The binder covers a patch of a DUF1922 domain-containing protein from a Thorarchaeota archaeon, where helices meet a strand and its adjoining loop. The patch mixes hydrophobic methionine, leucine and isoleucine side chains with charged ones, many of them acidic.

Target sequence: MSKDRGMFRIYRCARCNNIGYSQVESEEETSNCSLCQTLVLHEKGMTYAVTRQEAMATVREFALEGQLARASEKSNASRGVGVKRRVFNIVESLIDLRRGKPASIEEVMRECSEAGIDLGRAMKFLDTLENEGLISNDGISISIQRRYE

Starting binder sequence: NRSERRRRRIYELVDEASRAFKRGDAGEAARLLREALREVAVFLPHHHSRGAAFMRRMLNYALRRIRREMRRRRRQ

Predicted complex (target, then binder):
Amino acid sequence: MSKDRGMFRIYRCARCNNIGYSQVESEEETSNCSLCQTLVLHEKGMTYAVTRQEAMATVREFALEGQLARASEKSNASRGVGVKRRVFNIVESLIDLRRGKPASIEEVMRECSEAGIDLGRAMKFLDTLENEGLISNDGISISIQRRYE
Amino acid sequence: NRSERRRRRIYELVDEASRAFKRGDAGEAARLLREALREVAVFLPHHHSRGAAFMRRMLNYALRRIRREMRRRRRQ
Repeated sequence: MSKDRGMFRIYRCARCNNIGYSQVESEEETSNCSLCQTLVLHEKGMTYAVTRQEAMATVREFALEGQLARASEKSNASRGVGVKRRVFNIVESLIDLRRGKPASIEEVMRECSEAGIDLGRAMKFLDTLENEGLISNDGISISIQRRYE
Repeated sequence: NRSERRRRRIYELVDEASRAFKRGDAGEAARLLREALREVAVFLPHHHSRGAAFMRRMLNYALRRIRREMRRRRRQ
């Protein structure tokens, strides 16, 4: 069998959100994200392709049309916990990009919206994260909670 | 208590606005978000609470986004 035919796992990396593919011999085989090398394991409902060209086309389709984001949101929405984690990851990423400085509330809301998170859910989970002490706000900006006083 | 009931009412209005927006009724979504803003103003009329400022800024972002969407749809 050529290296262009087989079983190609299509994934969205949980750490860096990269959409990619990996050739595997079975669902039990582990793989790694092509960008950050985080382990990528089989998950129920995961898409597999039978050729490299099909895998590449599927990755492009998912990235452009947001199909993996919709499928991931559907799975996470059934539990609710996954969306809260996504909101926190967005806050964390924005603050990391700012080298630890607070991100504006508007910037966080925009990123949540662009990630496909419902406006109402984004608001509720940000409020929940603050009540849990994971983030803080000063009425203008959001920061990761750091306890110095 | 009254604070808890107001928070619940605000988020109920947001949920309703989100549903209206998803079904394409941006005008109703905007009306509901403006009502939510009025509830925040009654809740904290002096803007001294971080919670009220936080809610107000999130609601204003949501309104601006809906208004952009309404402008885009006027071409239809």

The binder is a helical miniprotein of 76 residues that meets the target with helices 1 and 3. Every residue numbered above 100 here belongs to the target, and all others to the binder. The structures, and the effect of each change, come from computer predictions and are not measured.

The first mutant changes V to I at position 14 and R to E at position 50. V14, on helix 1, rests against M123; R50, on helix 3, pairs with E130 and touches D138. It is a poorer predicted binder than the starting design, which remains the reference. No reliable pose emerges, but a glutamate near E130 and D138 would plausibly be repelled.

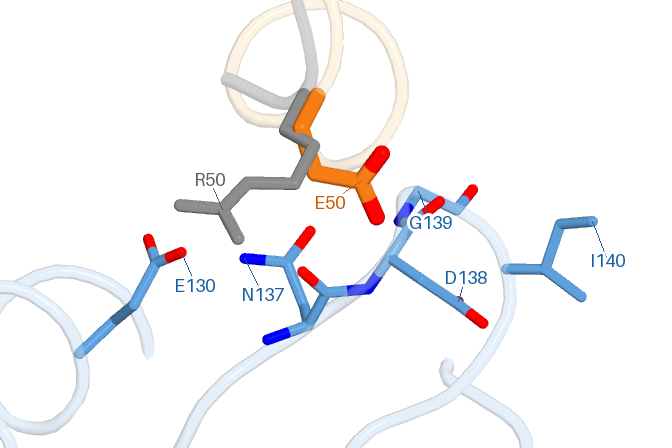
R to E at position 50, overlaid on the reference pose near E130 and D138, with the old side chain gray, the new one orange and target residues blue. Here and below, any dashes link polar atoms that lie close in one sampled model; only those that persist from model to model count as bonds in the text.

Next come Y to N at position 11 and F to N at position 54. Y11 lies against M123, K124 and D127, and F54 against I105, L126, N137 and I142. The pair is predicted to weaken binding greatly. The binder cannot be placed with confidence; small, polar asparagines probably cover these largely hydrophobic sites badly.

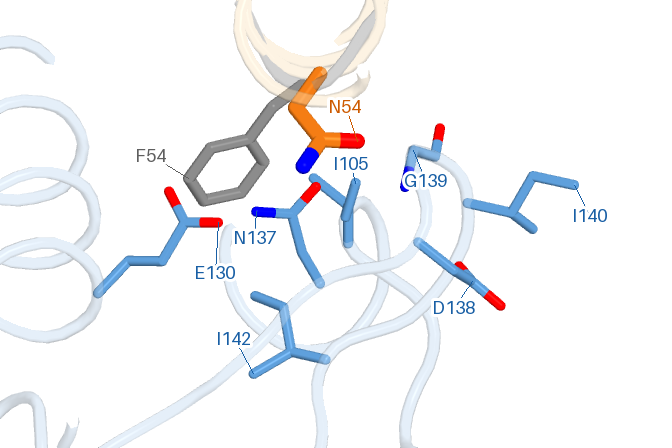
F to N at position 54, overlaid on the reference pose near I105, N137 and I142.

Y to L at position 11 is combined with M to K at position 58, replacing the ring over M123 and K124 and a methionine touching M109, M123 and L126. This is a much poorer predicted binder, with no dependable pose. Burying a charge among those hydrophobic residues is a likely cost, though losing the tyrosine may also matter.

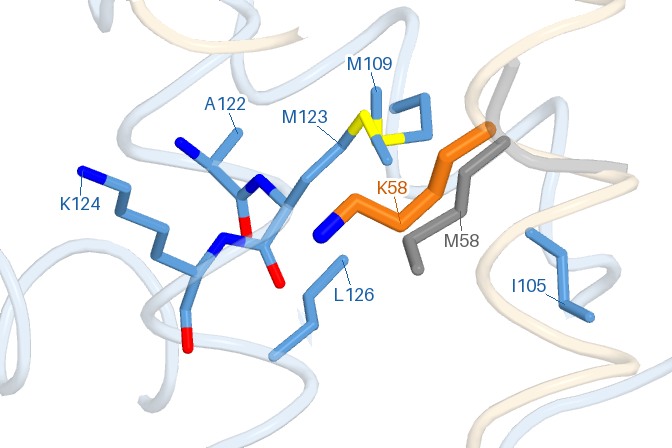
M to K at position 58, overlaid on the reference pose near M109, M123 and L126.

R to S at position 7 replaces the salt-bridge partner of D127, while F to Q at position 54 replaces the ring beside I105, L126 and I142. Binding is predicted to weaken sharply. The pose is uncertain, and losing either the charge pair or the hydrophobic packing could be responsible.

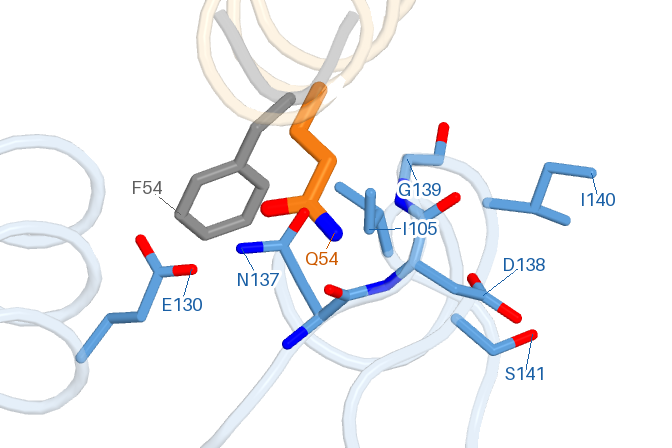
F to Q at position 54, overlaid on the reference pose near I105 and N137.

Two helix 3 changes follow: R to N at position 50 and Y to W at position 61. R50 contacts E130 and D138, and Y61 lies across E106, M109 and R110. The mutant is a better predicted binder and becomes the reference. N50 keeps D138 but gives up the salt bridge, while W61 keeps the tyrosine's neighbours. Its larger ring may cover them more fully, although neither change is tested alone.

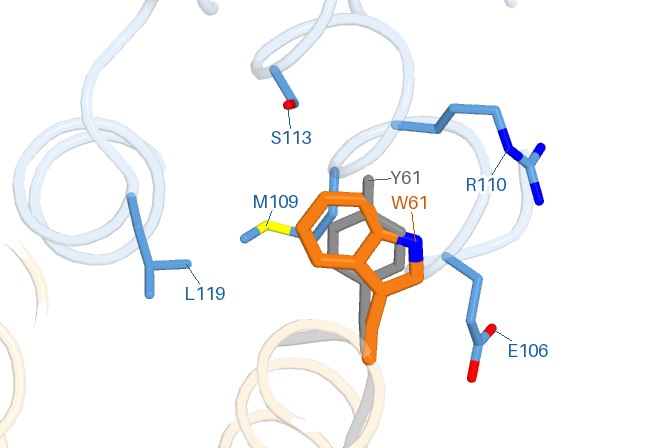
Y to W at position 61, beside E106, M109 and R110.

The next mutant carries R to Y at position 7, L to S at position 33 and L to F at position 59. R7 pairs with D127, L33 on helix 2 grazes L119, and L59 touches M123. Together they are predicted to weaken binding severely, and no trustworthy pose results. Tyrosine cannot keep the salt bridge, and serine may loosen the binder's own core.

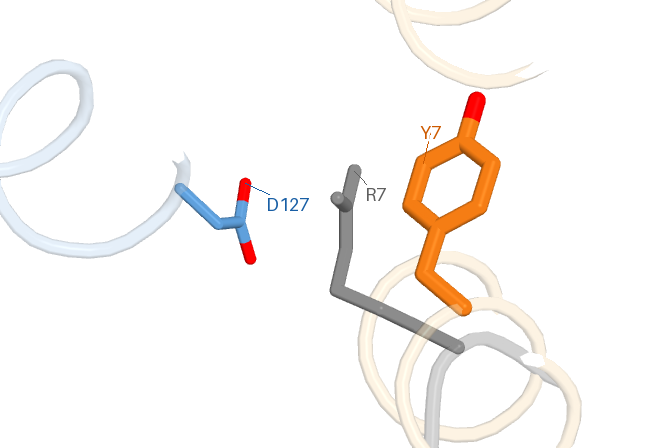
R to Y at position 7, overlaid on the reference pose near D127.

R to K at position 7 comes with V to G at position 14 and A to Q at position 53. In the reference, R7 pairs with D127, V14 touches L119 and M123, and A53 touches G139. These changes are predicted to strengthen binding, and all are kept. K7 preserves the salt bridge, Q53 stays on G139, and G14 only brushes L119 and G120. Y11 now reaches G120 and hydrogen-bonds to D127, while D15 trades its K124 salt bridge for contact with D118. Removing the valine may let helix 1 settle closer.

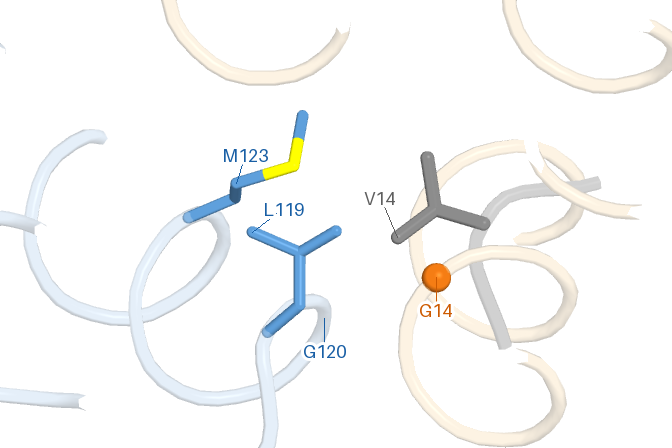
V to G at position 14, facing L119, G120 and M123.

On helix 1, the changes are now D to Q at position 15 and K to F at position 22. D15 sits by the like-charged D118 and hydrogen-bonds to the backbone of G120 and R121; K22 pairs with D118. The result is a poorer predicted binder. Q15 only skims these residues and F22 finds no lasting partner, so lost polar contacts may outweigh any relief from repulsion.

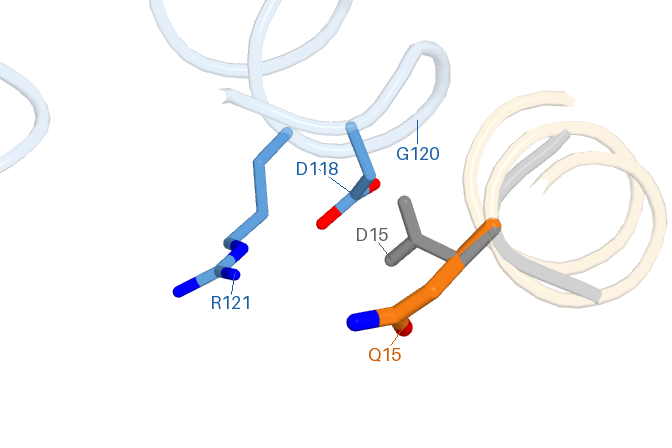
D to Q at position 15 near D118, G120 and R121, with the reference overlaid on the mutant's pose.

D to S at position 15 is paired with F to M at position 54, replacing the acid next to D118 and the ring against I105, L126, N137 and I142. This better predicted binder becomes the reference. S15 hydrogen-bonds to D118 and M54 keeps all those neighbours except L126, although K22 loses its salt bridge and R57 its bond to the G139 backbone. Serine plausibly turns a repulsion into an attraction while methionine keeps position 54 hydrophobic.

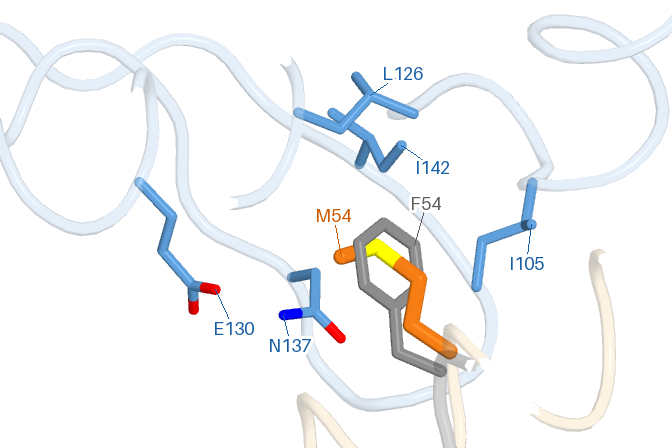
F to M at position 54, among I105, L126, N137 and I142.

Another mutant combines S to T at position 15, N to Q at position 50 and R to M at position 57. S15 bonds to D118, N50 bonds to the N137 backbone, and R57 pairs with E106 while lying on I105 and I140. It is a far poorer predicted binder, without a reliable pose. Methionine cannot form the salt bridge, and the other changes may disturb closely fitted hydrogen bonds.

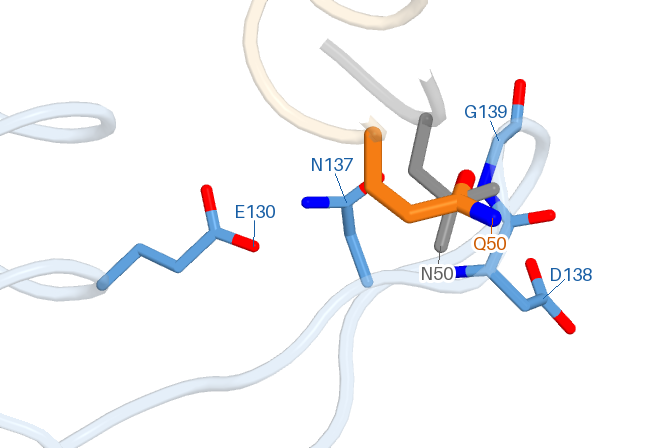
N to Q at position 50, near N137, D138 and G139.

Along helix 3 come M to Y at position 54, L to A at position 59 and R to I at position 64. M54 contacts I105, N137 and I142, L59 contacts M123, and R64 just reaches E106. Binding is predicted to weaken greatly, and the placement is uncertain. The tyrosine hydroxyl may fit badly where phenylalanine is accepted, or alanine may leave M123 less covered.

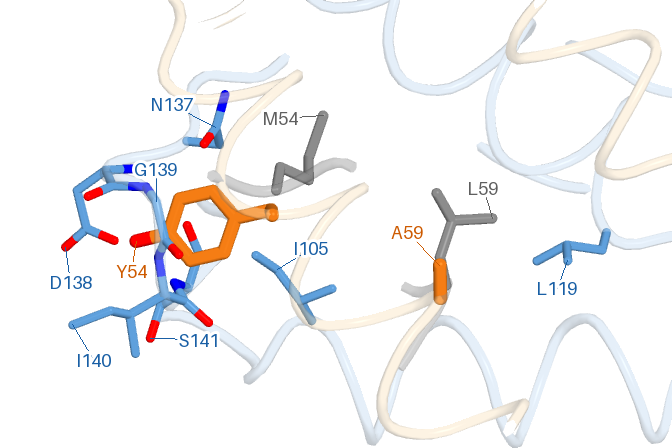
M to Y at position 54 and L to A at position 59, overlaid on the reference pose near I105, L119 and N137.

N to F at position 50, M to V at position 54 and R to K at position 57 alter the residues covering N137 to I140, I142, I105 and E106. The mutant is a poorer predicted binder. F50 moves to L126 and D127, V54 reaches only I105, and K57 touches G139 without pairing with E106. A looser hold on the strand and loop is a likely explanation.

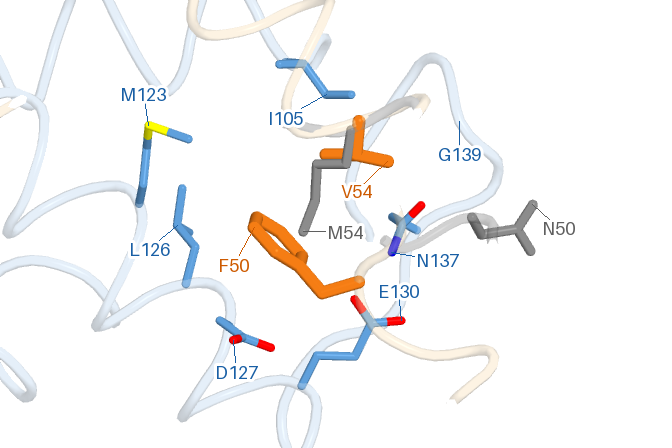
N to F at position 50 and M to V at position 54 near I105, L126 and D127, with the reference overlaid on the mutant's pose.

Y to H at position 11 joins N to A at position 50 and L to F at position 59. Y11 covers G120, M123 and K124 and bonds to D127, N50 bonds to N137, and L59 touches M123. The combination is predicted to weaken binding substantially. H11 retains M123 and K124, A50 retains N137 and D138, and F59 adds L119, but both hydrogen bonds disappear. Their loss may be the cause, as may the bulk of F59, now seen in two much poorer predicted binders.

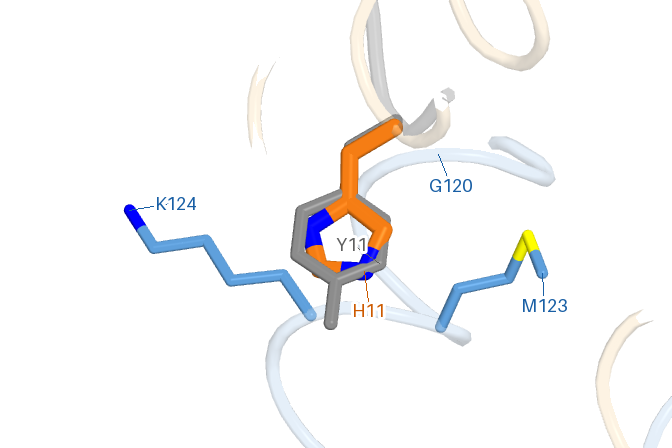
Y to H at position 11 near G120, M123 and K124, with the reference overlaid on the mutant's pose.

Next are M to Y at position 58 and R to Y at position 65. M58 sits among I105, M109 and M123, and R65 hydrogen-bonds to S113. A much poorer predicted binder results. Y58 keeps those neighbours and adds L126, while Y65 makes no consistent contact. Despite touching more, a rigid ring with a polar tip may crowd this hydrophobic site.

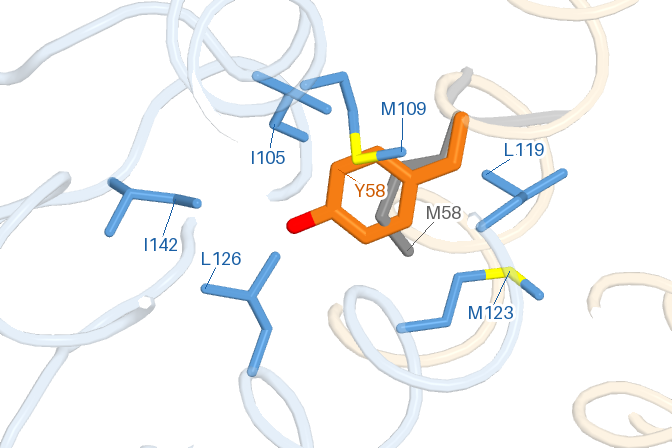
M to Y at position 58, among I105, M109, M123 and L126.

S to T at position 18 accompanies R to E at position 65. S18 touches D118 and bonds to the L119 backbone; R65 bonds to S113. Predicted binding is essentially unchanged, and the reference stays. T18 reproduces the serine's contacts, E65 lets go of S113, and R64 gains a salt bridge to E106. The S113 bond therefore looks dispensable, or at least replaceable.

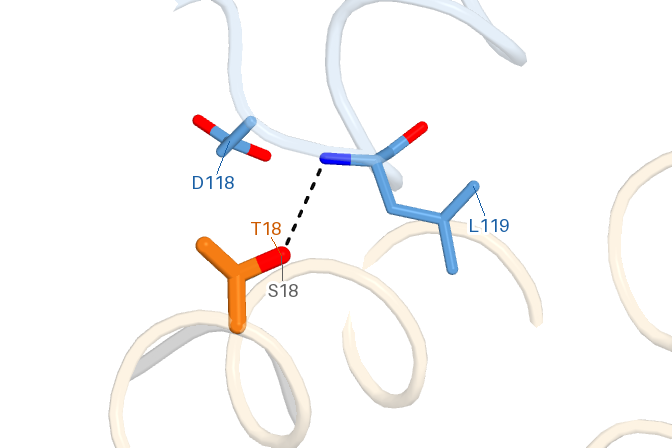
S to T at position 18, beside D118 and L119.

M to A at position 58 is made with R to A at position 74. M58 touches I105, M109 and M123, whereas R74 has no persistent target contact. The pair is predicted to strengthen binding and is kept. A58 still meets M109 and M123, M54 exchanges I142 for M123 and L126, and the N50 backbone gains a hydrogen bond to N137. The smaller residue at 58 may let helix 3 seat more snugly, though a contribution from A74 cannot be excluded.

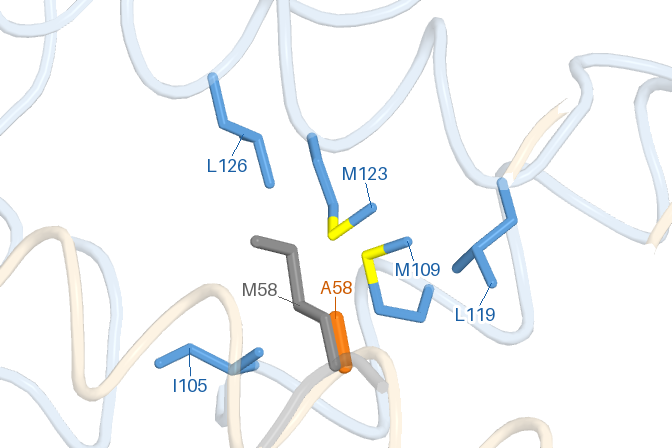
M to A at position 58, near I105, M109, M123 and L126.

This mutant is the best design overall, a far better predicted binder than the start, with a confidently modelled interface. It differs from the start by K7, G14, S15, N50, Q53, M54, A58, W61 and A74.

Final binder sequence: NRSERRKRRIYELGSEASRAFKRGDAGEAARLLREALREVAVFLPHHHSNGAQMMRRALNWALRRIRREMRRRARQ

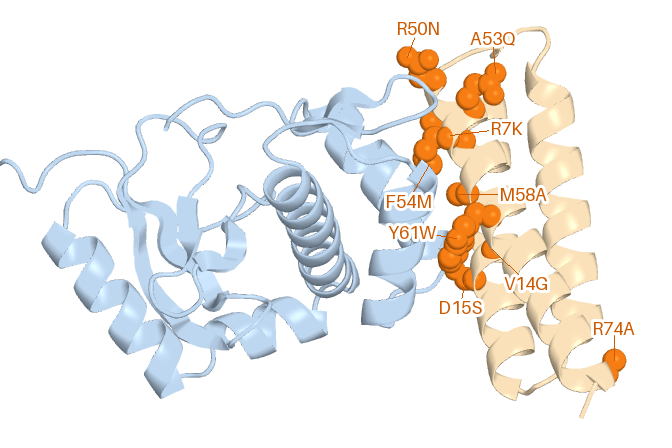
The final complex, with the target pale blue, the binder pale orange and side chains that differ from the start as orange spheres.

Because every mutant combines changes, the preferences at single positions are inferences. The predictions favor a closely fitted hydrophobic centre over the target's I105, M109, M123 and L126: methionine or phenylalanine at binder position 54, a small nonpolar residue at 58, leucine at 59 and a broad aromatic ring at 61, with little bulk at 14. Around it, they favor a positive residue at 7 and tyrosine at 11 for D127, serine at 15 for D118, a small hydroxyl side chain at 18 for the L119 backbone, asparagine at 50 for N137, and arginine at 57 for E106. Position 65 appears more forgiving. They disfavor polar or shortened side chains at 54, a charge or a large ring at 58, an acid at 50, and giving up the tyrosine at 11.